Reading a nanobody interface on RelE, one substitution at a time

The surface that this binder covers is a mostly oily patch ringed with charge. The target is the bacterial toxin RelE, which stops protein synthesis by cutting messenger RNA on the ribosome. All the structures and outcomes discussed here are computed, not measured, and any of them may be mistaken.

Target sequence, RelE: MSYKVITLSYFDKQAKRLVKKYPSLKQELISLIESLQNNPTQGVGIGNNCFKIRIAIASKGKGKRGGARIISHVHIDKEKVYLLSMYDKAEQENISDLQIKALLNLIH

Helices supply most of the patch: F11, D12, A15, K16, V19, K20, K26, L29, I30, I33, E34 and Q37. A strand adds K4, V5, I6 and T7. The oily residues offer a place to bury greasy side chains, while the lysines and the acids D12 and E34 offer charge for a polar partner.

Starting binder, a nanobody of 114 residues: QVQLVETGGGLVQPGGSLRLSCTASGFISSLFPTTWYRQAPGKQRELVAVINYSGTNINYTDSVRGRFTISRDNTKNMVYLQMNSLKPEDTAVYYCNVQGRSSWGQGTQVTVSS

This is the structural model for those sequences.
Amino acid sequence: MSYKVITLSYFDKQAKRLVKKYPSLKQELISLIESLQNNPTQGVGIGNNCFKIRIAIASKGKGKRGGARIISHVHIDKEKVYLLSMYDKAEQENISDLQIKALLNLIH
Amino acid sequence: QVQLVETGGGLVQPGGSLRLSCTASGFISSLFPTTWYRQAPGKQRELVAVINYSGTNINYTDSVRGRFTISRDNTKNMVYLQMNSLKPEDTAVYYCNVQGRSSWGQGTQVTVSS
């Protein structure tokens, strides 16, 4: 039993920018995507079956606390994990509930 | 944005072979598992094969296991489906899809007929 990992175009755009800026994030993303298929509820729960996942940016040397954040949504019944947003914590401290709600409305 | 281009379809005799190719544009989409699906006229689209980015996790639907081989070349951002020992029941439009995307390409027609 494995989950399908799905991305929104909003996430894709953010991830492309961050990987271009911090190439080490590419391998972190590959690893996370593959692990989510078997362990979909990673990170800290933030409501609405959403989770905040911490990813290190090795080129910054700050570990996971100073790295990037990925917001996920887990749909257990459909066995899907949606990647909603990815941001650098240095550029954005958190994601608002309004932004999460807007992104969730793009899921069918 | 992700664009999916399937190529390599055609008309072949039973027992023949075809190699399908899939190019997925878009940097992030290339990191996700790629799946080949097929849809025969009047049928639901069905999964054929899946490969993850690293090529370490590959799976096939039972009806093609041992005859079809999925592979990828990440330096070219290409995913391939080698189809051997083709049967009339393999006739369908074949689609590649990156896991997690709802958009589909045009597909490529495979027709197996004597």
């Amino acid at each position: 039993m494995s989950y399908k990992v799905i991305t929104l175009s909003y996430f894709d755009k953010q991830a492309k920018r961050l990987v271009k800026k911090y190439p080490s994030l590419k391998q972190e993303l590959i690893s996370l995507i593959e692990s989510l298929q078997n362990n979909p509820t990673q990170g800290v729960g933030i409501g609405n079956n959403c989770f905040k996942i911490r990813i290190a940016i090795a080129s910054k040397g700050k570990g996971k606390r100073g790295g990037a954040r990925i917001i996920s949504h887990v749909h257990i019944d459909k066995e899907k994990v949606y990647l909603l947003s990815m941001y650098d914590k240095a550029e954005q401290e958190n994601i608002s509930d309004l932004q999460i709600k807007a992104l969730l409305n793009l899921i069918h | 944005q992700v664009q999916l281009v399937e190529t390599g379809g055609g008309l072949v005799q039973p027992g023949g072979s075809l190699r399908l190719s899939c190019t997925a544009s878009g940097f992030i989409s290339s990191l996700f598992p790629t799946t080949w699906y097929r849809q025969a006229p009047g049928k639901q689209r069905e999964l054929v094969a899946v490969i993850n980015y690293s090529g370490t996790n590959i799976n096939y639907t039972d009806s093609v296991r041992g005859r079809f081989t999925i592979s990828r070349d990440n330096t070219k951002n290409m995913v391939y489906l080698q189809m051997n020992s083709l049967k009339p029941e393999d006739t369908a439009v074949y689609y590649c899809n990156v896991q997690g995307r709802s958009s589909w390409g045009q597909g490529t027609q495979v027709t197996v007929s004597s």

Numbering is sequential along each chain as shown. In the starting binder, CDR1 does most of the work. Its F27 lies against target K16, V19 and K26, its I28 against D12, its L31 against K26 and I30, and its F32 against V5, T7 and I33. From CDR2, Y53 packs on target I30 and S54 hydrogen-bonds to E34. From CDR3, Q99 rests on K4. This design is the first incumbent, and each variant below is compared with the incumbent of its moment.

The first variant carries I28D + P33S, both in CDR1. It is predicted to weaken binding, so the incumbent stays. Before the change, I28 packs on target D12 and P33 only grazes Q37; afterwards the model places neither new side chain reliably. Aspartate would bring a second negative charge close to D12, which probably hurts, but the pair cannot show how much P33S contributes.

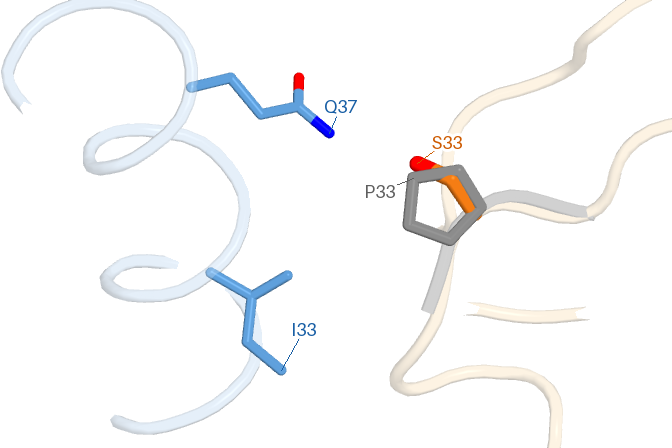
The P33S substitution laid onto the earlier design's pose, near target I33 and Q37, with the old side chain gray, the new one orange and the target's residues blue. In every panel, a dashed line is a polar contact in that particular model; only those that persist from model to model count as bonds in the text.

Next comes I28Y, alone. This substitution, too, is predicted to weaken binding, and the incumbent is kept. The isoleucine's packing on target D12 gives way to a tyrosine whose position the model cannot settle. Tyrosine is bulkier and carries a polar hydroxyl, so it may simply fit less well in a space that suits a compact, oily side chain.

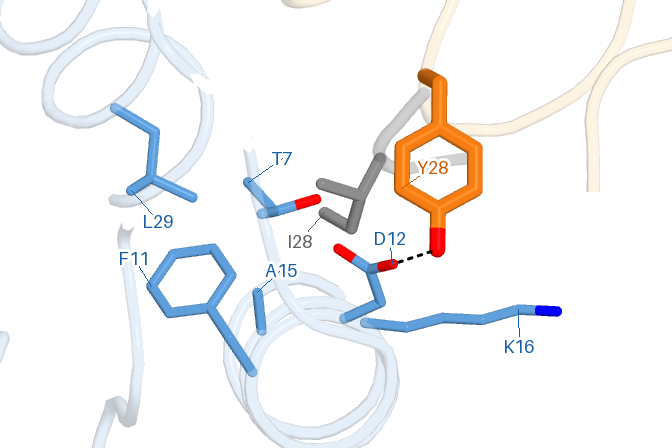
The I28Y substitution, with target T7, F11, D12, A15, K16 and L29.

Two CDR1 substitutions are then made together, F27Y + L31P. Binding is predicted to weaken, and the incumbent does not change. F27 had lain against target K16, V19 and K26, and L31 against K26 and I30; neither replacement has a trustworthy pose. Proline is smaller than leucine and may fill less of the oily space, but this variant alone cannot say which substitution does the harm.

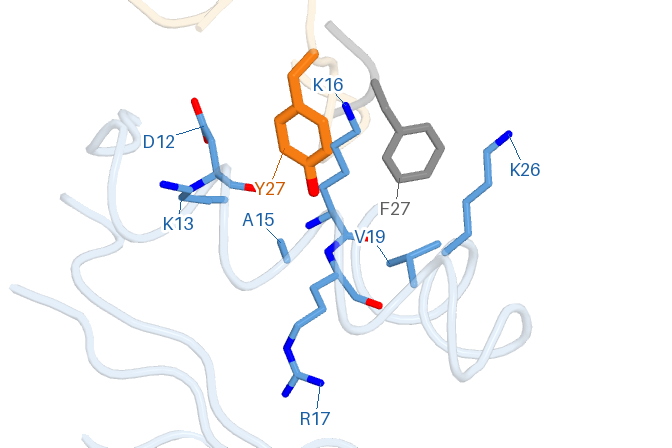
The F27Y substitution laid onto the earlier design's pose, among target D12, K13, A15, K16, R17, V19 and K26.

P33W + R101H changes CDR1 and CDR3 at once. The variant is predicted to bind more weakly than the incumbent, which remains in place. Both original residues sit at the margin: P33 brushes target Q37, and R101 brushes T7, L8 and S9. No dependable placement emerges for W33 or H101. Tryptophan is much larger than proline and might crowd the edge, though the two effects stay tangled.

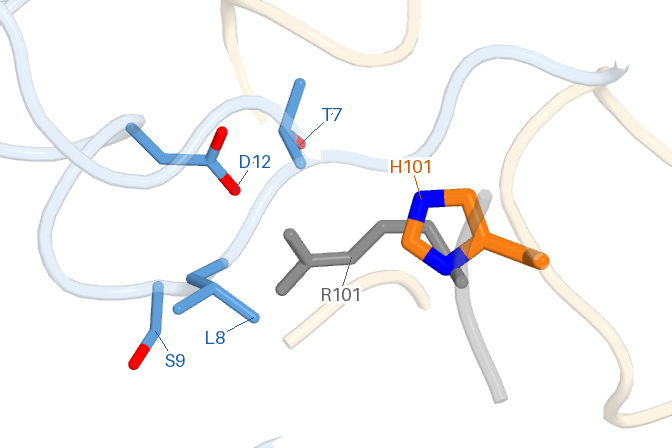
The R101H substitution, with target T7, L8, S9 and D12.

F27N replaces a large aromatic side chain in CDR1 with a small polar one. Predicted binding stays about level, and the incumbent is retained. N27 holds no lasting contact where F27 had packed on target K16, V19 and K26, while neighboring I28 moves its packing from D12 to V19. That new oily contact may offset part of the loss, but the contacts do not fully explain so mild a result.

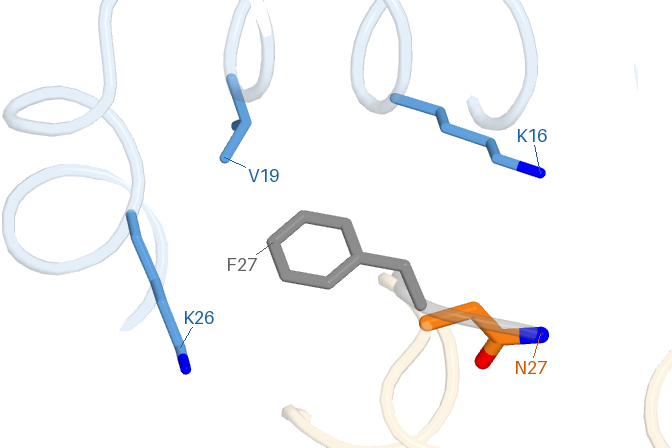
The F27N substitution, with target K16, V19 and K26.

With L31I, one oily side chain in CDR1 replaces another of the same size. The prediction is again for roughly unchanged binding, and the incumbent stands. I31 keeps the packing on target K26 and I30 and adds I33, while Q99 in CDR3 lets go of K4. The like-for-like chemistry is a probable reason that so little changes.

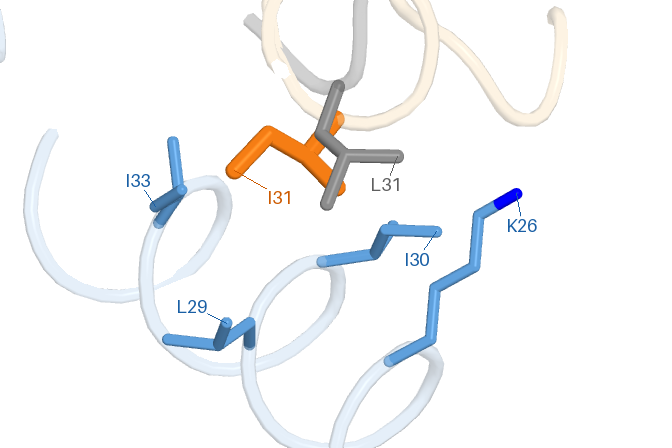
The L31I substitution, with target K26, L29, I30 and I33.

P33H returns to the edge of CDR1, this time by itself. It is predicted to weaken binding, leaving the incumbent as it was. P33 makes only a glancing contact with target Q37, and H33 cannot be placed with confidence. So slight a starting contact does not explain the loss.

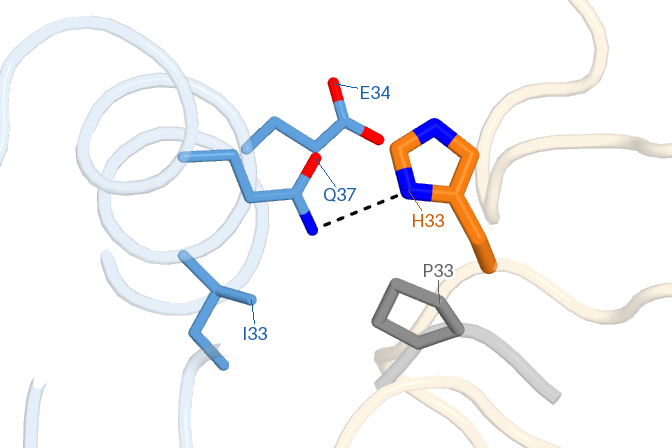
The P33H substitution, with target I33, E34 and Q37.

F32Y adds a single hydroxyl group to a CDR1 ring. This variant is predicted to weaken binding, and the incumbent survives. F32 packs on target V5, T7 and I33, two of them oily, whereas Y32 has no reliable pose. The likely trouble is polarity: a hydroxyl is costly to bury among oily neighbors unless it finds a partner.

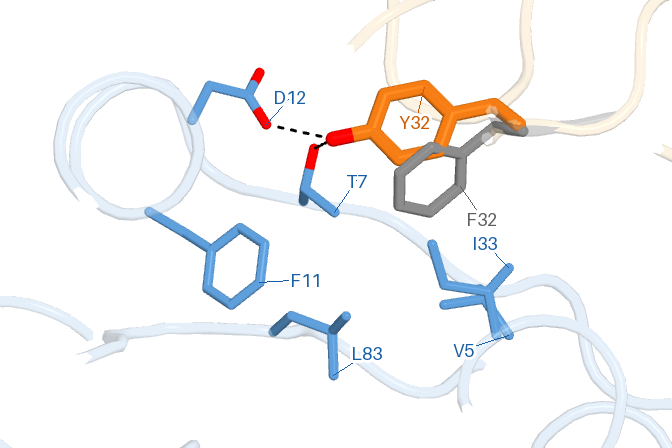
The F32Y substitution, with target V5, T7, F11, D12, I33 and L83.

L31P now appears without a companion. Binding is predicted to weaken, and the incumbent is unchanged. The leucine's packing on target K26 and I30 is replaced by a proline that the model cannot position firmly. Proline's smaller side chain may leave the oily surface less well covered. The result also shows that L31P is enough to cause a loss without F27Y beside it.

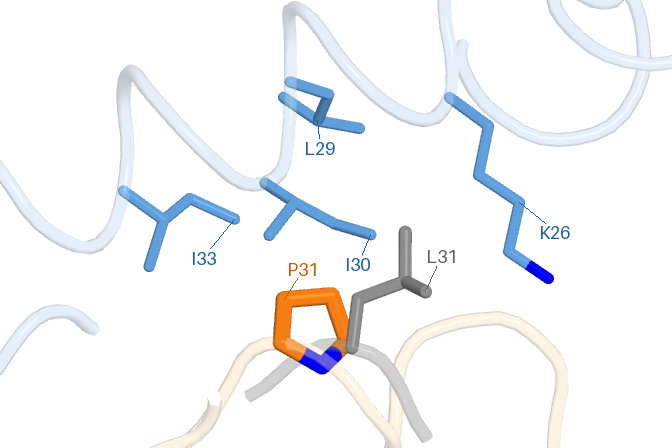
The L31P substitution, with target K26, L29, I30 and I33.

P33N puts a small polar side chain at the CDR1 edge. It is predicted to leave binding about where it was, so the incumbent carries on. P33's faint touch on target Q37 disappears, and N33 finds no steady contact of its own. Since there was little contact to lose, a small effect is reasonable.

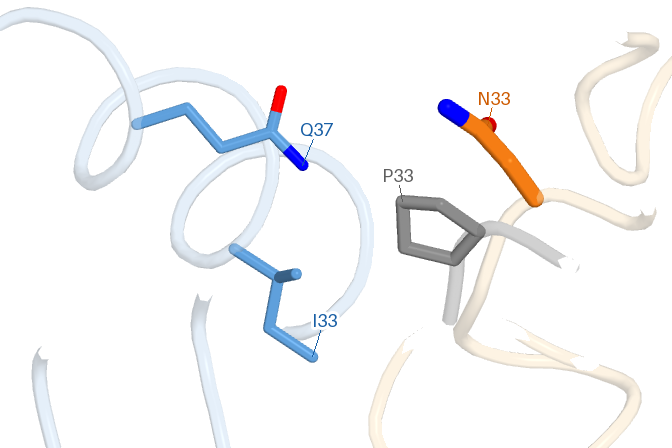
The P33N substitution, with target I33 and Q37.

S102E places a negative charge in CDR3. The variant is predicted to strengthen binding and becomes the new incumbent. S102 has no steady contact with the target; E102 reaches K4, if only lightly, and I28 gains packing on L29. Attraction between the binder's acid and the target's lysine is a plausible reason, although the touch is faint.

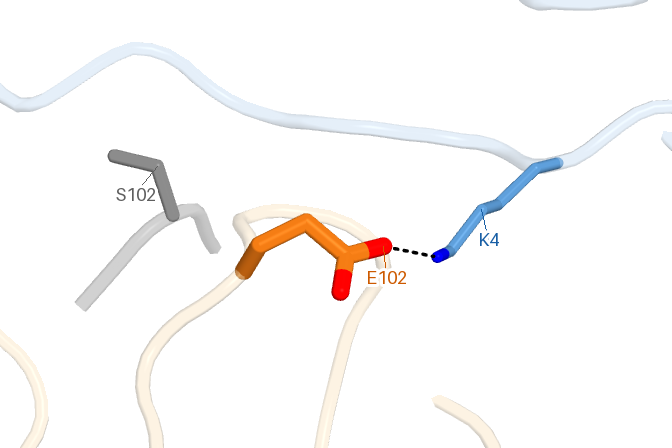
The S102E substitution, with target K4.

R101G strips a long, charged side chain from CDR3. It is predicted to weaken binding, and the incumbent with E102 is kept. R101 skims target I6, T7, L8 and S9, while G101 holds nothing steadily. N52 gains packing on E34, but I28 loses K16 and L29. Removing the whole side chain may cost those light touches, and the lost packing of I28 points the same way.

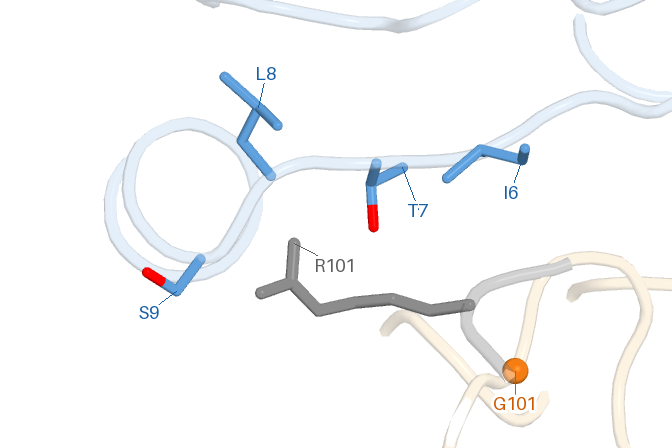
The R101G substitution, with target I6, T7, L8 and S9.

P33K sets a long, positively charged side chain at the CDR1 edge. Binding is predicted to be much the same, and the incumbent remains. P33's light touches on target I33 and Q37 vanish, and K33 has no steady contact. Around it, F27 gains A15, L31 gains I33 and S30 gains a hydrogen bond to K26, while I28 loses A15, K16 and L29. These gains and losses may roughly cancel.

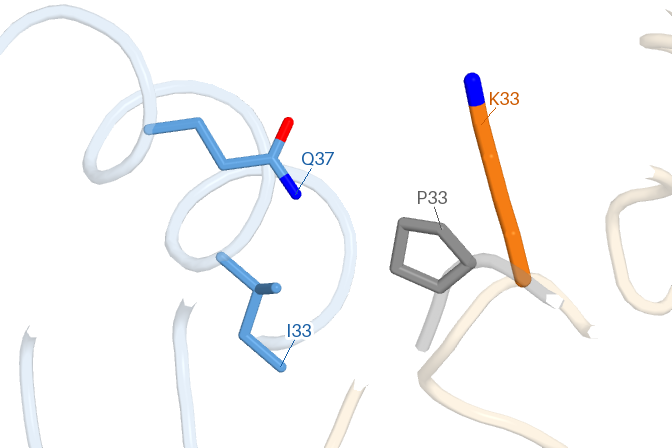
The P33K substitution, with target I33 and Q37.

F32L swaps an aromatic ring in CDR1 for a smaller oily side chain. This substitution is predicted to strengthen binding by a wide margin, and it is carried forward as the new incumbent. L32 packs on the same target residues as F32 did: V5, T7 and I33. Elsewhere, I28 gains F11 and S54 gains hydrogen bonds to E34 from both its side chain and its backbone, while L31 loses K26. Leucine stays oily but is less bulky, which may let its neighbors settle better.

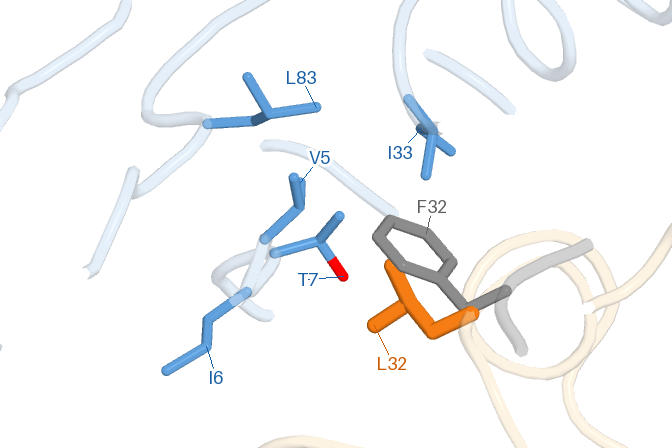
The F32L substitution, with target V5, I6, T7, I33 and L83.

L31I + G100L alters CDR1 and CDR3 together. The pair is predicted to weaken binding severely, and the incumbent holds. I31 keeps target L29 and I30 and adds I33, but L100 loses even the slight touch that G100 has on I6. The whole pose shifts: F27 trades K16 for K26 and L29, and I28 loses F11 and K16. L31I made little difference earlier, in a different incumbent, so bulk at position 100 is a suspect, not a proven cause.

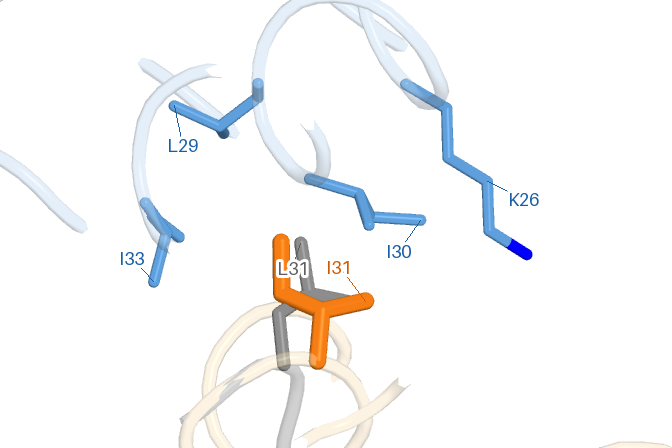
The L31I substitution, with target K26, L29, I30 and I33.

F27Y + R101N joins a CDR1 substitution to one in CDR3. Together they are predicted to strengthen binding, and the variant becomes the new incumbent. Y27 keeps the packing of F27 on target K16 and V19 and adds K20; position 101 has no steady contact before or after. An aromatic ring with a polar hydroxyl may sit comfortably among lysines, but no variant separates the two substitutions, so the credit stays shared.

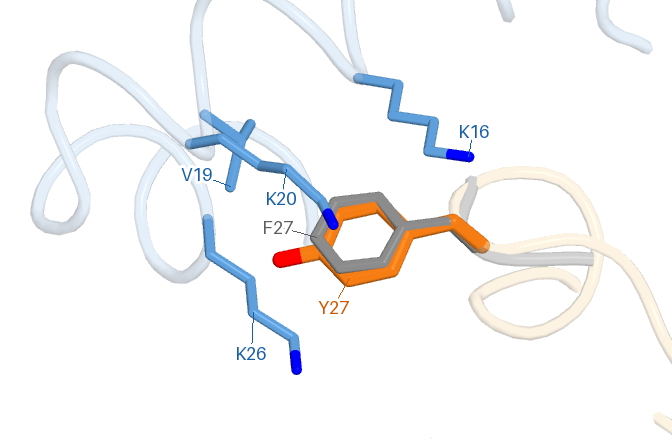
The F27Y substitution, with target K16, V19, K20 and K26.

L31S + S54A removes an oily side chain from CDR1 and a hydroxyl from CDR2. Predicted binding weakens greatly, and the incumbent is retained. L31 had packed on target L29 and I30, and S54 had hydrogen-bonded to E34 through both side chain and backbone; neither replacement can be placed reliably. Serine is too small and polar to replace leucine's oily packing, and alanine has no hydroxyl to offer E34. Either loss could matter, and their shares are unknown.

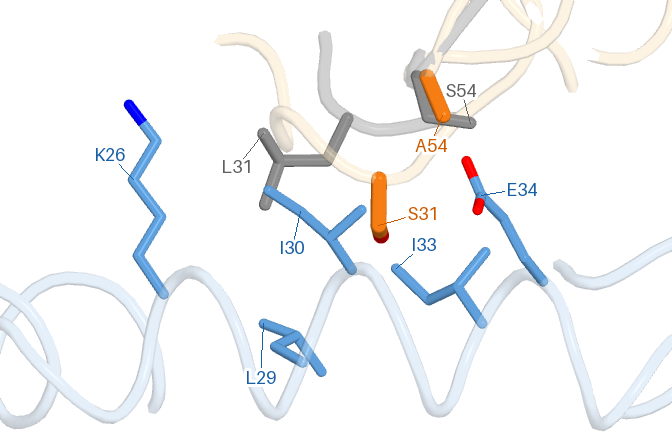
The L31S + S54A variant laid onto the earlier design's pose, with target K26, L29, I30, I33 and E34.

S30G takes a small polar side chain off CDR1. It is predicted to change binding very little, and the incumbent stays. Neither S30 nor G30 touches the target steadily, which fits the mild outcome, although N52 in CDR2 loses its hydrogen bond to E34.

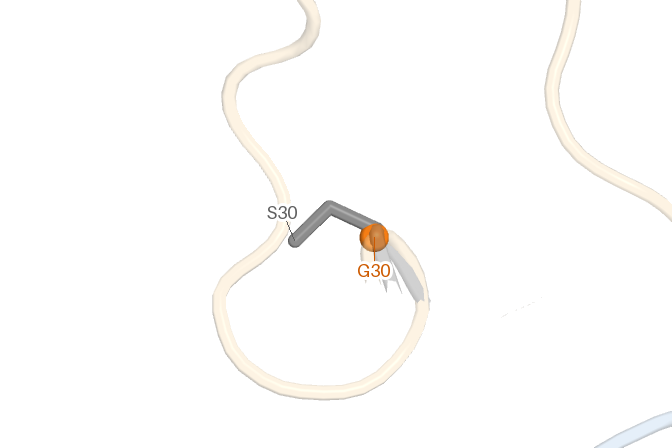
The S30G substitution, with no target residue close enough to be drawn.

The overall best is therefore the variant that brought in F27Y + R101N on top of S102E and F32L. It is predicted to bind far more strongly than the starting binder.

Final binder: QVQLVETGGGLVQPGGSLRLSCTASGYISSLLPTTWYRQAPGKQRELVAVINYSGTNINYTDSVRGRFTISRDNTKNMVYLQMNSLKPEDTAVYYCNVQGNESWGQGTQVTVSS

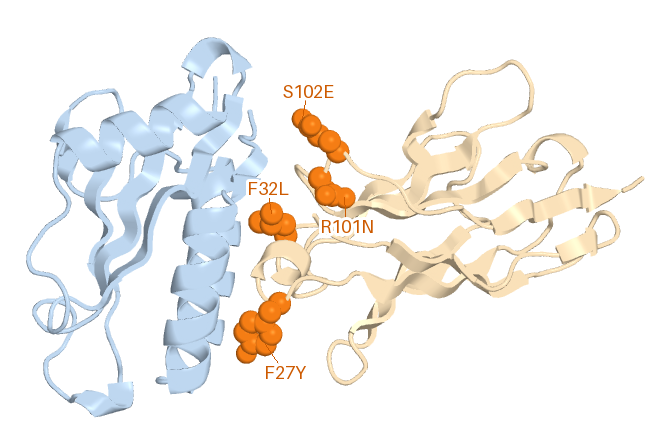
The whole final complex, with the target pale blue, the binder pale orange, and the side chains that differ from the start shown as orange spheres.

What this target wants, as far as the predictions go, is an oily CDR1 core with polar contacts around it. Position 32 favors leucine against target V5, T7 and I33; phenylalanine ranks lower, and tyrosine lower still. Position 28 favors isoleucine, which in the final model packs on F11, D12, A15, K16 and L29. Tyrosine there is unfavorable, and aspartate appears only in a losing pair. Position 31 wants leucine or isoleucine over L29 and I30; proline is a poor choice, and serine is doubtful, having been tried only alongside S54A.

Around that core, N52 and S54 hydrogen-bond to target E34, so small polar side chains look worth keeping, though only S54 was changed, and never alone. Y53 on I30 and Q99, which packs on K4 and hydrogen-bonds to the backbone of V5, were never varied. An acid at position 102 is favored near K4. Position 27 is forgiving: asparagine costs little, and tyrosine among the lysines appears in the best design, its own share unproven.

The remaining positions mostly call for restraint. At 33, nothing tried improves on proline; asparagine and lysine are tolerated, while histidine is not. At 101, glycine is disfavored, and asparagine is known only from a winning pair. Leucine at 100 is best avoided until it is tested alone. In short, the predictions favor compact oily side chains in the center, polar or acidic ones facing the charges at the rim, and no buried polar group without a partner.